# Reading a nanobody interface on an SlmA-like domain

The surface this nanobody covers is mostly helical: the target's N-terminal stretch, the helix that follows it, and part of a helix further along the chain, with charged side chains lying among hydrophobic ones. The target is a Tetracyclin repressor SlmA-like C-terminal domain-containing protein from Cyanophyceae. All structures and binding outcomes here come from computed models of the interface, not from measurement.

Target sequence: MVRLSWTGTPLEIAIPELIRAVIAAHAINPRLHQVLNEEIPRSERLQQMQQAEERIAGLLRAYLERWNSRIHPSNLEMTVFILGRTVESLCHSAVIEHPDFVIDSQFEQEVSNLLLSYLVGKPLLNADLKP

Starting nanobody: QVQLVESGGGLVQAGGSLRLSCAASGFTNPIGIMAWYRQAPGKEREWVAAISAATGLTRYADSVKGRFTISRDNAKNTVYLQMNSLKPEDTAVYYCNVFEILPDLSADEYWGQGTQVTVSA

Co-folded model of the target and the binder:
């Protein structure tokens, strides 16, 4: 890949930018999100949410492939799944249950720290079973 | 219409200093990540430094840590690269870069045309 995209930027810069962007996407039109939940059939709403999750996963996968040796989790596909679903779920739930979180910079910071801690922090449950 | 214009390049002797500027125009929202990259002759473009518009956090490539400082002036929508203790291996074209993730979760990236920095022994 010859593109000099954000994948050249360290985790501590790139991950908060991703989180900020996902939160902003959910905050731009809260009334649109409400209409989608009420006016559009469940199958179409699910498809739209899956498309958002796929875009988040795509950005994460492209980024983490470059930084694979710098992160703790070794299973990239599982990591991207966990993080993509976590970010989308938190932002979606916040729009519905705590819209004040969506405009709070502390929420952005907490979600960013959650991802960063997962990616670079040492696990408390050591799966290394070597003797 | 988005434009990035670098300035401040030039010829300098080893040990000297230069300050690069990148004036960003045409952005209506907070800029995401602003960065400097460089490309020496015959080499691939490499990342040098980045700053988050949202948090102000900065990071540097190992080869420039302690010598280069990235900063941003939000009022002027301008990013700077202060380059001290310059070495001949810092000779390159320096590019300003902006990266954004848009509300539809697509990504946009913008590059300046570059400014030449030449460090003589």
């Amino acid at each position: 890949m010859v593109r000099l995209s954000w994948t050249g930027t360290p985790l501590e810069i790139a991950i908060p930018e991703l989180i900020r962007a996902v939160i902003a996407a959910h905050a731009i039109n809260p009334r649109l999100h409400q209409v989608l939940n009420e006016e559009i059939p469940r199958s179409e709403r699910l498809q739209q949410m899956q498309q958002a999750e796929e875009r988040i996963a795509g950005l994460l996968r492209a980024y983490l492939e470059r930084w694979n040796s710098r992160i703790h989790p070794s299973n990239l596909e599982m990591t991207v799944f966990i993080l993509g679903r976590t970010v989308e779920s938190l932002c979606h739930s916040a729009v519905i249950e705590h819209p004040d979180f969506v405009i709070d910079s502390q929420f952005e910071q907490e979600v960013s720290n959650l991802l960063l801690s997962y990616l670079v922090g040492k696990p408390l449950l050591n799966a290394d079973l070597k003797p | 219409q988005v434009q990035l214009v670098e300035s401040g390049g030039g010829l300098v002797q080893a040990g000297g200093s230069l300050r690069l500027s990148c004036a960003a125009s045409g952005f209506t929202n907070p800029i995401g990540i602003m960065a400097w990259y460089r490309q020496a002759p015959g080499k691939e473009r490499e990342w040098v430094a980045a700053i988050s518009a949202a948090t102000g956090l900065t990071r540097y490539a190992d080869s420039v840590k302690g010598r280069f400082t990235i900063s941003r002036d939000n009022a002027k929508n301008t990013v700077y690269l202060q380059m001290n203790s310059l070495k001949p291996e810092d000779t390159a074209v320096y590019y300003c870069n902006v990266f954004e993730i848009l509300p539809d979760l697509s990504a946009d990236e913008y590059w300046g045309q570059g400014t030449q920095v030449t460090v003589s022994a």

Numbering is sequential along each chain and follows no antibody scheme. Every swap is in the binder, and target residues are marked as such. Each mutant is made from the running best and compared with it, beginning with the starting nanobody.

## CDR3 and its neighbours in CDR1

Does the Glu109Lys mutant retain less affinity for the target than the running best? Yes, it is predicted to retain far less. Glu109, in CDR3, rests against target Ser5 and hydrogen-bonds to its backbone. With lysine, the model finds no reliable placement for the nanobody. Lysine reverses the charge and cannot accept a hydrogen bond, so the swap plausibly removes an anchor on the target's N-terminal stretch. Glu109 stays.

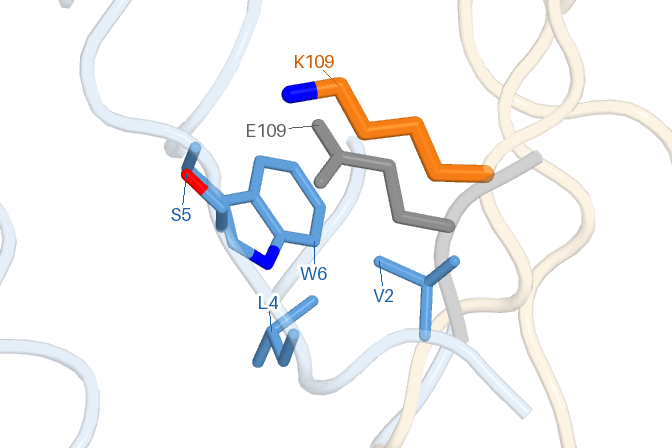
Glu109Lys beside target Leu4, Ser5 and Trp6, with the old side chain in gray, the new one in orange and the target's residues in blue. Only one of the repeated predictions is pictured each time, with dashes for its possible hydrogen bonds; the text goes by what most predictions agree on, which may be fewer bonds.

Would you estimate that Pro30Glu/Phe99Asn improves, impairs or maintains binding? It likely impairs it severely. Pro30 only grazes target Arg20, whereas Phe99 lies against target Trp6. The mutant has no dependable bound structure and is dropped. Trading an aromatic ring for a small amide beside tryptophan is the obvious suspect, although removing proline may also loosen CDR1.

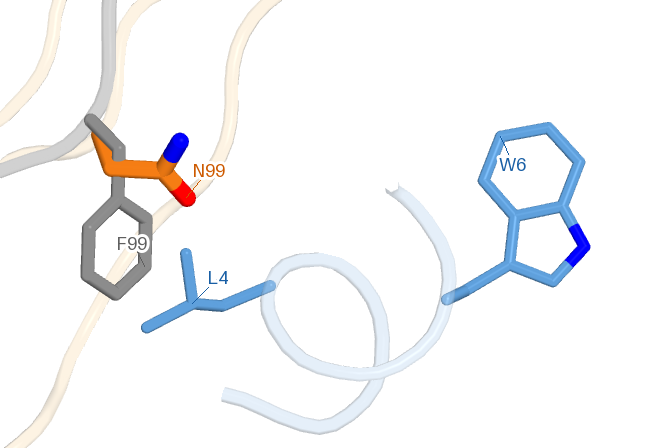
Phe99Asn near target Leu4 and Trp6.

Does Ile33Leu/Asp104Tyr/Leu105Pro/Ala107Ser cost us anything in binding? Yes, the predicted loss is large. Ile33 contacts target Thr9, Ile13 and Glu17, and the backbone of Asp104 hydrogen-bonds to target Arg55. Leu105 nestles among target Val22, Arg55 and Ile56, while Ala107 just reaches target Leu59. The mutant's own contacts are too uncertain to read. Proline could both distort CDR3 and remove leucine's packing, but the blame cannot be divided, and no swap is kept.

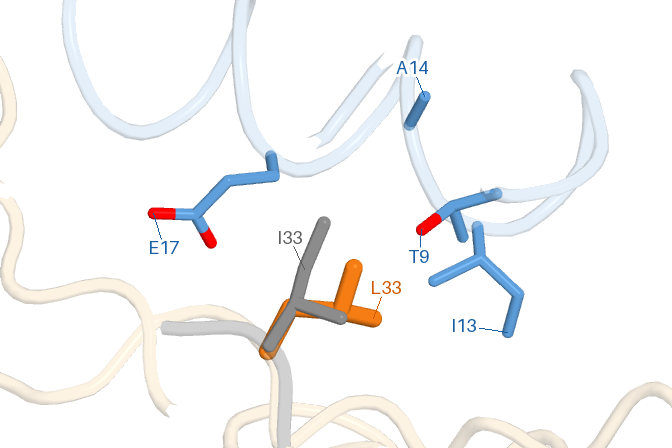
Ile33Leu, with the mutant laid onto the earlier design's pose, beside target Thr9, Ile13 and Glu17.

Does Phe99Tyr/Leu105Met leave less affinity than the running best has? Yes, far less is predicted. Both swaps look mild, yet the model can no longer place the binder with confidence. They alter the ring against target Trp6 and the branched side chain against target Val22, Arg55 and Ile56. Perhaps the added hydroxyl is hard to accommodate, or flexible methionine fills its site less well. The starting design stands.

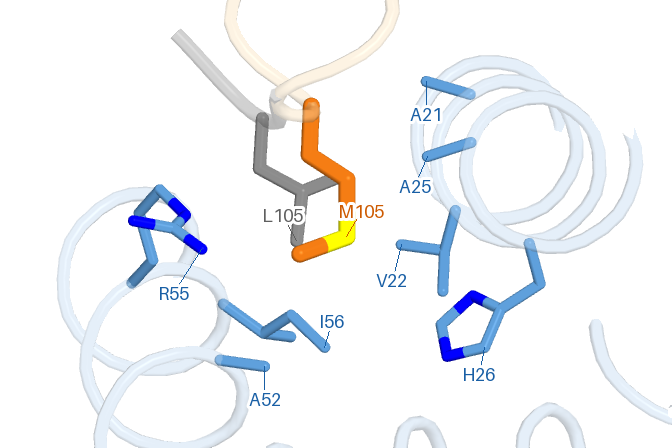
Leu105Met among target Ala21, Val22, Arg55 and Ile56.

Should Ile33Val/Thr58Ala improve, impair or maintain binding? It likely maintains it. The shorter Val33 gives up target Thr9 but still meets target Ile13 and Glu17, and position 58 skims target Ile13 as either threonine or alanine. The trimmed atoms appear to contribute little. A tie does not displace the running best, so neither swap is carried forward.

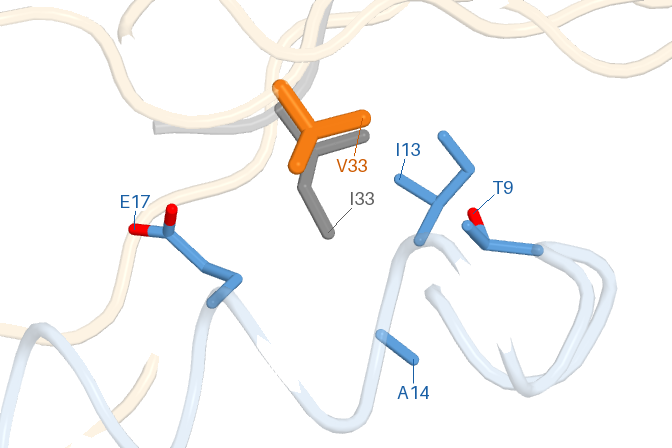
Ile33Val next to target Thr9, Ile13 and Glu17.

Is there a binding cost to Gly32Lys/Asp104Lys? Yes, a heavy one is predicted. Gly32 sits at the fringe of target Glu17 and Arg20, and Asp104 bonds through its backbone to target Arg55. No convincing complex emerges for the mutant, which is discarded. Lysine could make the same backbone bond, so the cause may lie in altered loop shape or in placing positive charges near target arginines.

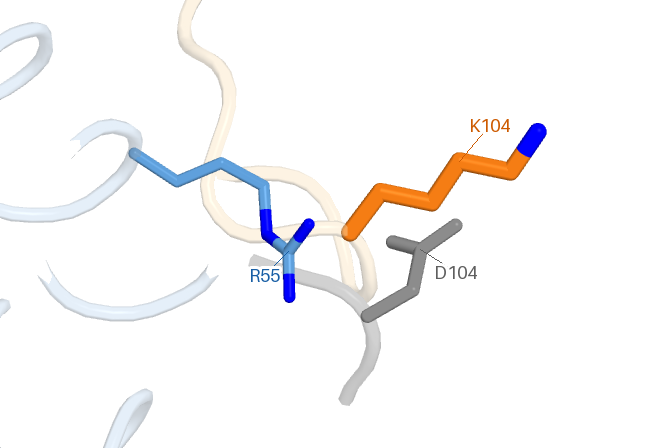
Asp104Lys beside target Arg55.

## CDR2 and the flanks of CDR3

Does the Ala54Leu/Leu57Thr/Ala107Leu/Glu109Gln mutant retain less affinity than the running best? Yes, its computed affinity is much lower. In CDR2, Ala54 touches target Arg20, and Leu57 covers target Glu12 and Ile13. In CDR3, Ala107 hardly engages the target, while Glu109 bonds to the backbone of target Ser5. The mutant's placement is unreliable. Shortening position 57 or neutralizing position 109 could explain the loss, but no swap is tested alone. The set is dropped.

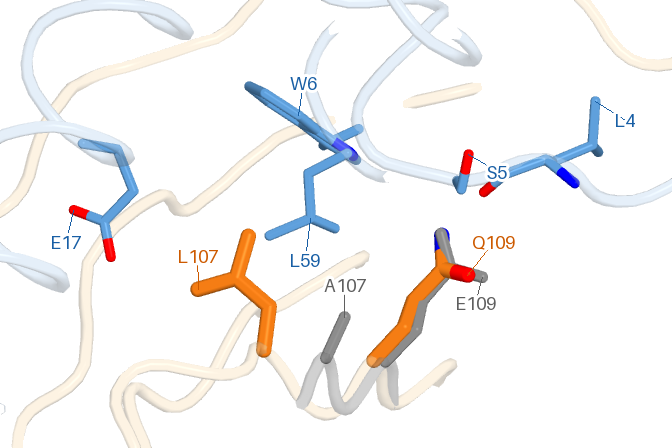
Ala107Leu/Glu109Gln, overlaid on the earlier design's pose, near target Ser5, Trp6 and Leu59.

What would you expect of Ala54Arg/Arg59Lys: improved, impaired or unchanged binding? It likely improves. Arg54 keeps alanine's contact with target Arg20, and adds salt bridges to target Glu17 and Glu108 and a hydrogen bond to the backbone of target Pro16. Lys59 still lies on target Glu12 and Ile13, but lacks arginine's salt bridge to the former and its contact with target Pro10.

Elsewhere, Trp47 gains target Gly8 and Leu105 gains target Ala21, while Pro103 leaves target Ile28. The long reach of Arg54 toward acidic partners probably outweighs its closeness to the positive target Arg20, though the swaps are not separated. Both enter the running best.

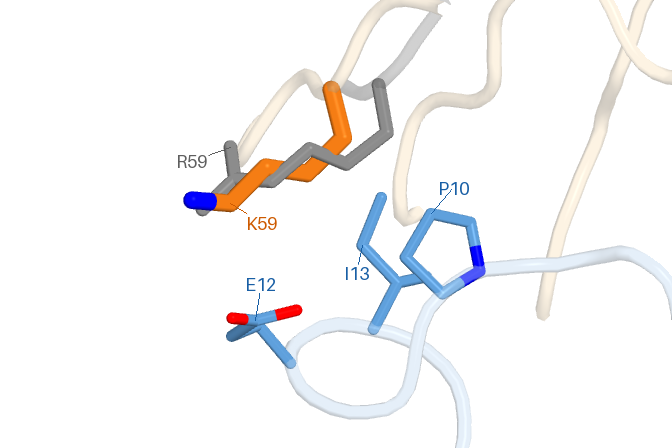
Arg59Lys alongside target Pro10, Glu12 and Ile13.

Does Ala35Gly/Leu102Thr cost us any binding? No cost is predicted, and binding holds about level. Neither position makes a lasting contact with the target before or after, which may be why smaller side chains pass unnoticed. The running best is unchanged.

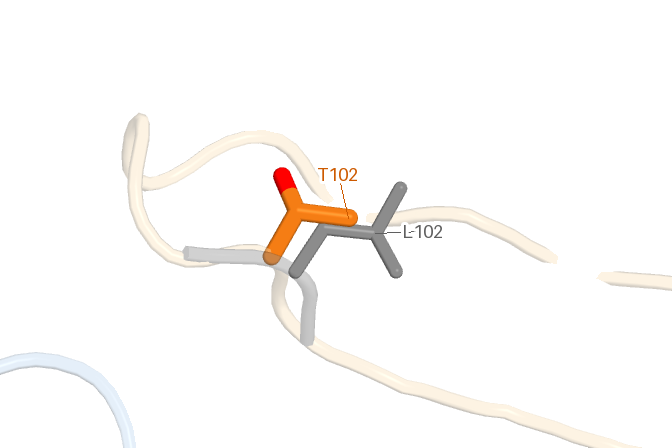
Leu102Thr, with no target residue near enough to be drawn.

Does the Ala107Val mutant hold less affinity than the running best? No, it is predicted to hold more. Alanine only brushes target Trp6 and Leu59, whereas valine settles against the tryptophan. Phe99 also gains target Thr9, and Glu100 forms a salt bridge with target Arg20 while nearing the like-charged target Glu17. Ile33 loses target Thr9, and Asp104 loses its backbone bond to target Arg55.

This lone swap earns the credit, presumably by burying more hydrophobic surface against the indole ring and resettling the loop. Val107 is carried forward.

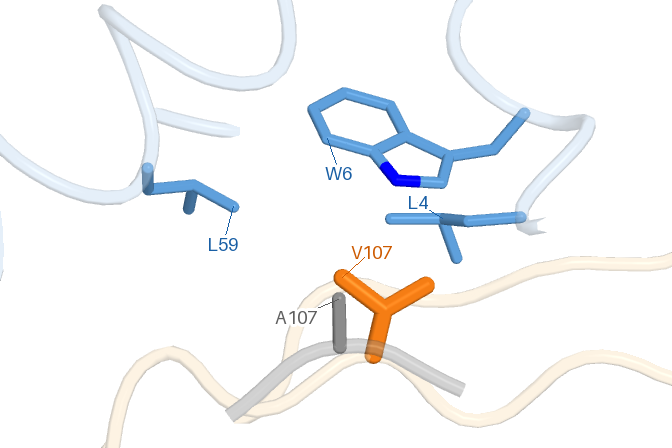
Ala107Val beside target Leu4, Trp6 and Leu59.

Is Ile33Leu/Leu102Gly/Leu105Glu/Glu109Asp likely to improve, impair or maintain binding? It likely impairs it greatly. In the running best, Ile33 meets target Ile13 and Glu17, and Leu102 grazes target Ala21. Leu105 sits among target Val22, Arg55, Ile56 and Leu59, and Glu109 touches target Ser5 while bonding to the backbone of target Trp6. The mutant yields no trustworthy structure and is set aside. A carboxylate in the largely hydrophobic site of Leu105 is a probable burden, and Asp109 may be too short to keep the bond.

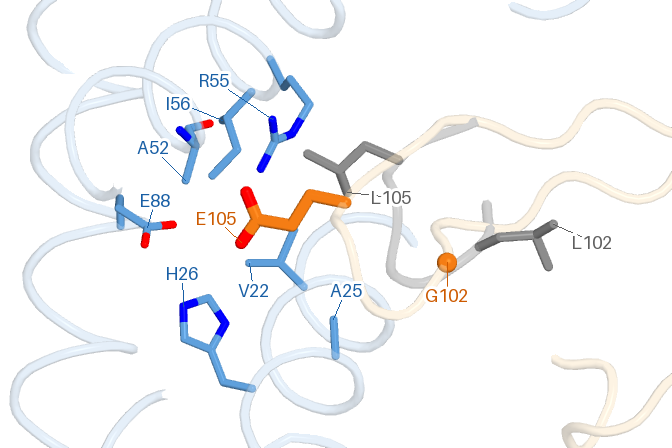
Leu102Gly/Leu105Glu with target Val22, Ala25, Arg55 and Ile56.

Do we give up any binding with Ala50Met/Leu57Asn? Yes, a great deal, according to the prediction. Ala50 lies just within reach of target Thr9 and Ile13, and Leu57 presses on that same isoleucine. The model cannot settle on a bound arrangement for the mutant. Methionine may crowd a tight space, while polar asparagine would be a poor partner for isoleucine. Neither is kept.

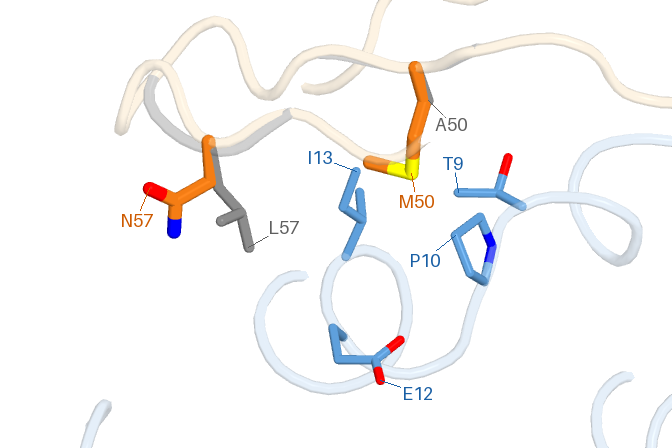
Ala50Met/Leu57Asn, superimposed on the earlier design's pose, near target Thr9, Pro10, Glu12 and Ile13.

## CDR3 around target Trp6

Does Phe99Trp/Glu100Arg/Pro103Ala/Val107Leu retain less affinity than the running best? No, its modelled affinity is higher. Trp99 keeps phenylalanine's contacts with target Trp6 and Thr9, extends to target Ser5 and Glu17, and hydrogen-bonds to the threonine. Leu107 stays on target Trp6 and reaches target Arg3. Nearby, framework Tyr37 meets target Leu4 and bonds to its backbone, and Asn97 bonds to target Ser5.

In exchange, Arg100 turns a salt bridge with target Arg20 into a meeting of like charges. Ala103 keeps target Ala25 but gives up target Ala24 and Ile28. Ile33 leaves target Glu17, and Ile101 and Leu105 leave target Leu59. A closer fit around the N-terminal stretch seems to outweigh these losses, though no single swap can claim the gain. All four join the running best.

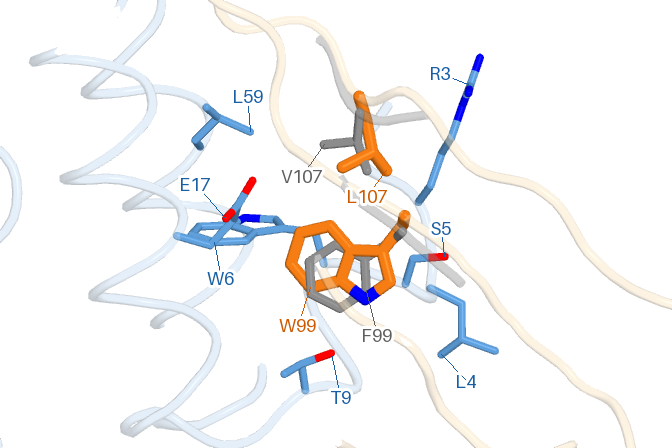
Phe99Trp/Val107Leu among target Arg3, Ser5, Trp6, Thr9 and Glu17.

Would you estimate that Trp99Arg/Ala103Arg improves, impairs or maintains binding? It likely impairs it sharply. Arg99 still touches target Trp6 and bonds to target Thr9, but lacks tryptophan's broader packing. Position 103 moves from target Ala25 to target Ile28, and framework Tyr37 and Arg45 release target Leu4. Ile33 and Arg54 regain target Glu17, and Ile101 regains target Leu59, apparently without compensating. This suggests that a flat ring at 99 matters more than the hydrogen bond, although Arg103 may share the blame. The mutant is rejected.

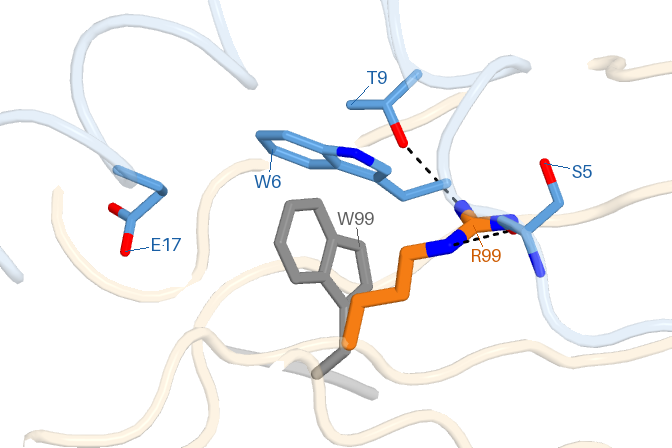
Trp99Arg beside target Ser5, Trp6, Thr9 and Glu17.

## CDR2 and the rim of the interface

Does Ala50Lys/Asp104Tyr cost us anything in binding? Yes, a large loss is expected. Ala50 makes only glancing contact with target Ile13, as does Asp104 with target Arg55, and the mutant cannot be reliably positioned. These contacts alone do not explain the result. There may be no room for lysine at 50, or aspartate may help shape CDR3. Both original residues stay.

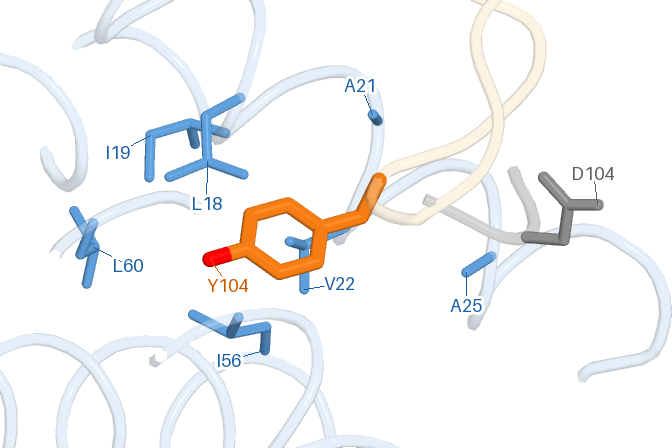
Asp104Tyr, laid onto the earlier design's pose, with target Leu18, Ala21, Val22 and Ile56.

Does Arg54Tyr/Trp99Phe/Ala103Thr/Leu105Phe leave less affinity than the running best has? No, it is predicted to leave about the same. Tyr54 remains on target Arg20 without the like charge, and replaces the salt bridge to target Glu108 with a hydrogen bond. Phe99 loses target Glu17 and the bond to target Thr9. Thr103 spreads from target Ala25 onto target Ala24 and Ile28, and Phe105 keeps leucine's partners.

Elsewhere, Asn97 loses its bond to target Ser5 and Glu109 its packing there, while Trp111 gains that serine, Ile33 gains target Glu17 and Ile101 gains target Leu59. Gains and losses seem to cancel, and the running best stays.

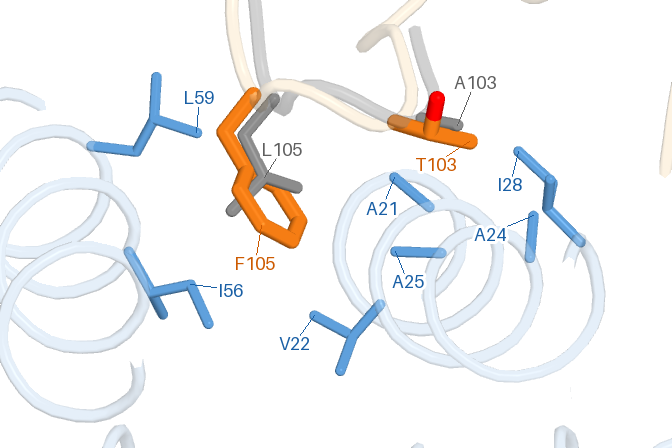
Ala103Thr/Leu105Phe near target Ala21, Val22, Ala25, Ile28 and Ile56.

Should Lys59Arg improve, impair or maintain binding? It likely maintains it. In the running best, Lys59 lies on target Glu12 and Ile13 and now forms a salt bridge with the glutamate. Arginine keeps only the isoleucine, and Trp99 loses its bond to target Thr9. These polar interactions therefore appear to be worth little, perhaps because water can replace them. Lys59 remains.

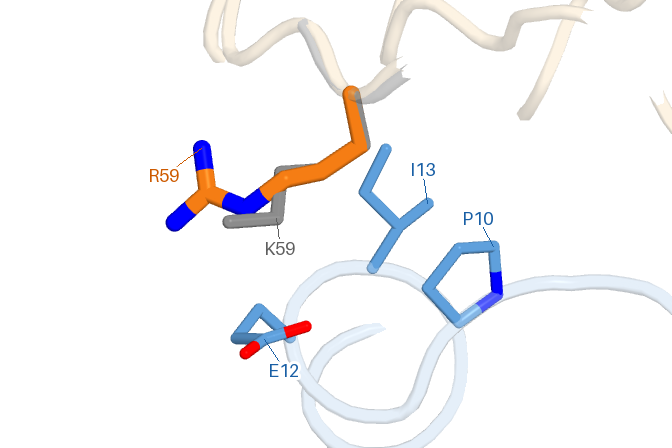
Lys59Arg next to target Pro10, Glu12 and Ile13.

Is any binding lost with Ala50Leu/Glu109Leu? Yes, the computed loss is large. Where alanine hardly reaches target Ile13, Leu50 contacts target Thr9, Pro10 and Ile13. Leu109 touches target Val2 and Ser5, but cannot make glutamate's salt bridge to target Arg3 or its hydrogen bond to target Ser5. Leu107 also leaves target Arg3, while Arg54 gains a salt bridge to target Glu17. The new packing may fail to repay the lost polar anchor, or may itself reflect crowding. Neither swap is kept.

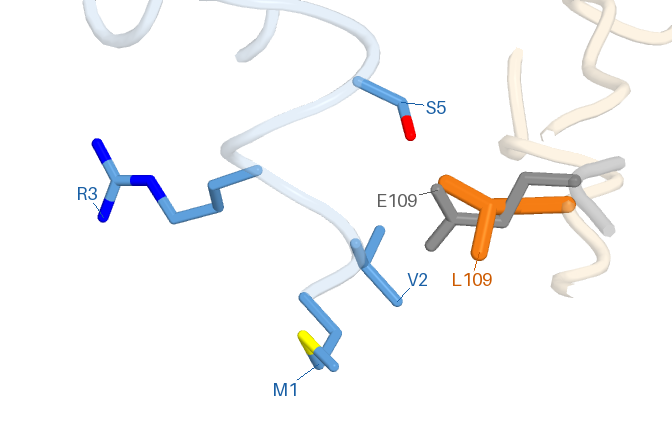
Glu109Leu beside target Met1, Val2, Arg3 and Ser5.

## The whole interface

The overall best is the Phe99Trp/Glu100Arg/Pro103Ala/Val107Leu mutant, which also inherits Ala54Arg/Arg59Lys. It is predicted to bind far better than the starting nanobody, and its interface is modelled with confidence.

Final nanobody: QVQLVESGGGLVQAGGSLRLSCAASGFTNPIGIMAWYRQAPGKEREWVAAISARTGLTKYADSVKGRFTISRDNAKNTVYLQMNSLKPEDTAVYYCNVWRILADLSLDEYWGQGTQVTVSA

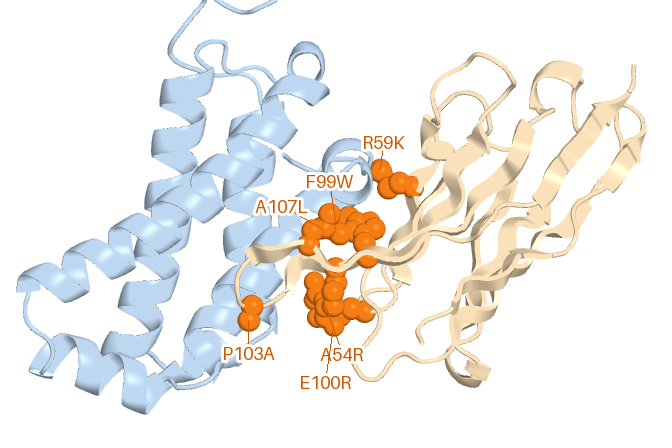
The whole final complex, with the target in pale blue, the binder in pale orange and the side chains that differ from the start as orange spheres.

The predictions favor a binder that closely fits the target's N-terminal stretch. Around target Trp6, they prefer tryptophan or phenylalanine at binder position 99 and valine or leucine at 107. Glu109 supplies polar contacts to target Arg3 and Ser5, and every mutant that replaces it fares much worse, although only lysine is tested alone. Framework Tyr37, Arg45 and Trp111 complete this patch around target Leu4.

Along the helices, the models favor hydrophobic side chains: isoleucine or valine at 33 and leucine at 57 over target Ile13, and leucine or phenylalanine at 105 against target Val22 and Ile56. Ile101 is also central, though never varied. At 54, arginine or tyrosine can reach target Glu108, and position 59 accepts either lysine or arginine.

The predictions argue against asparagine, arginine or tyrosine at 99, against proline, glutamate or methionine at 105, and against small polar residues at 57. They also discourage enlarging Ala50 or replacing Asp104, however slight those residues' contacts look. These warnings all come from combined swaps, so each marks a risk whose individual size is unknown.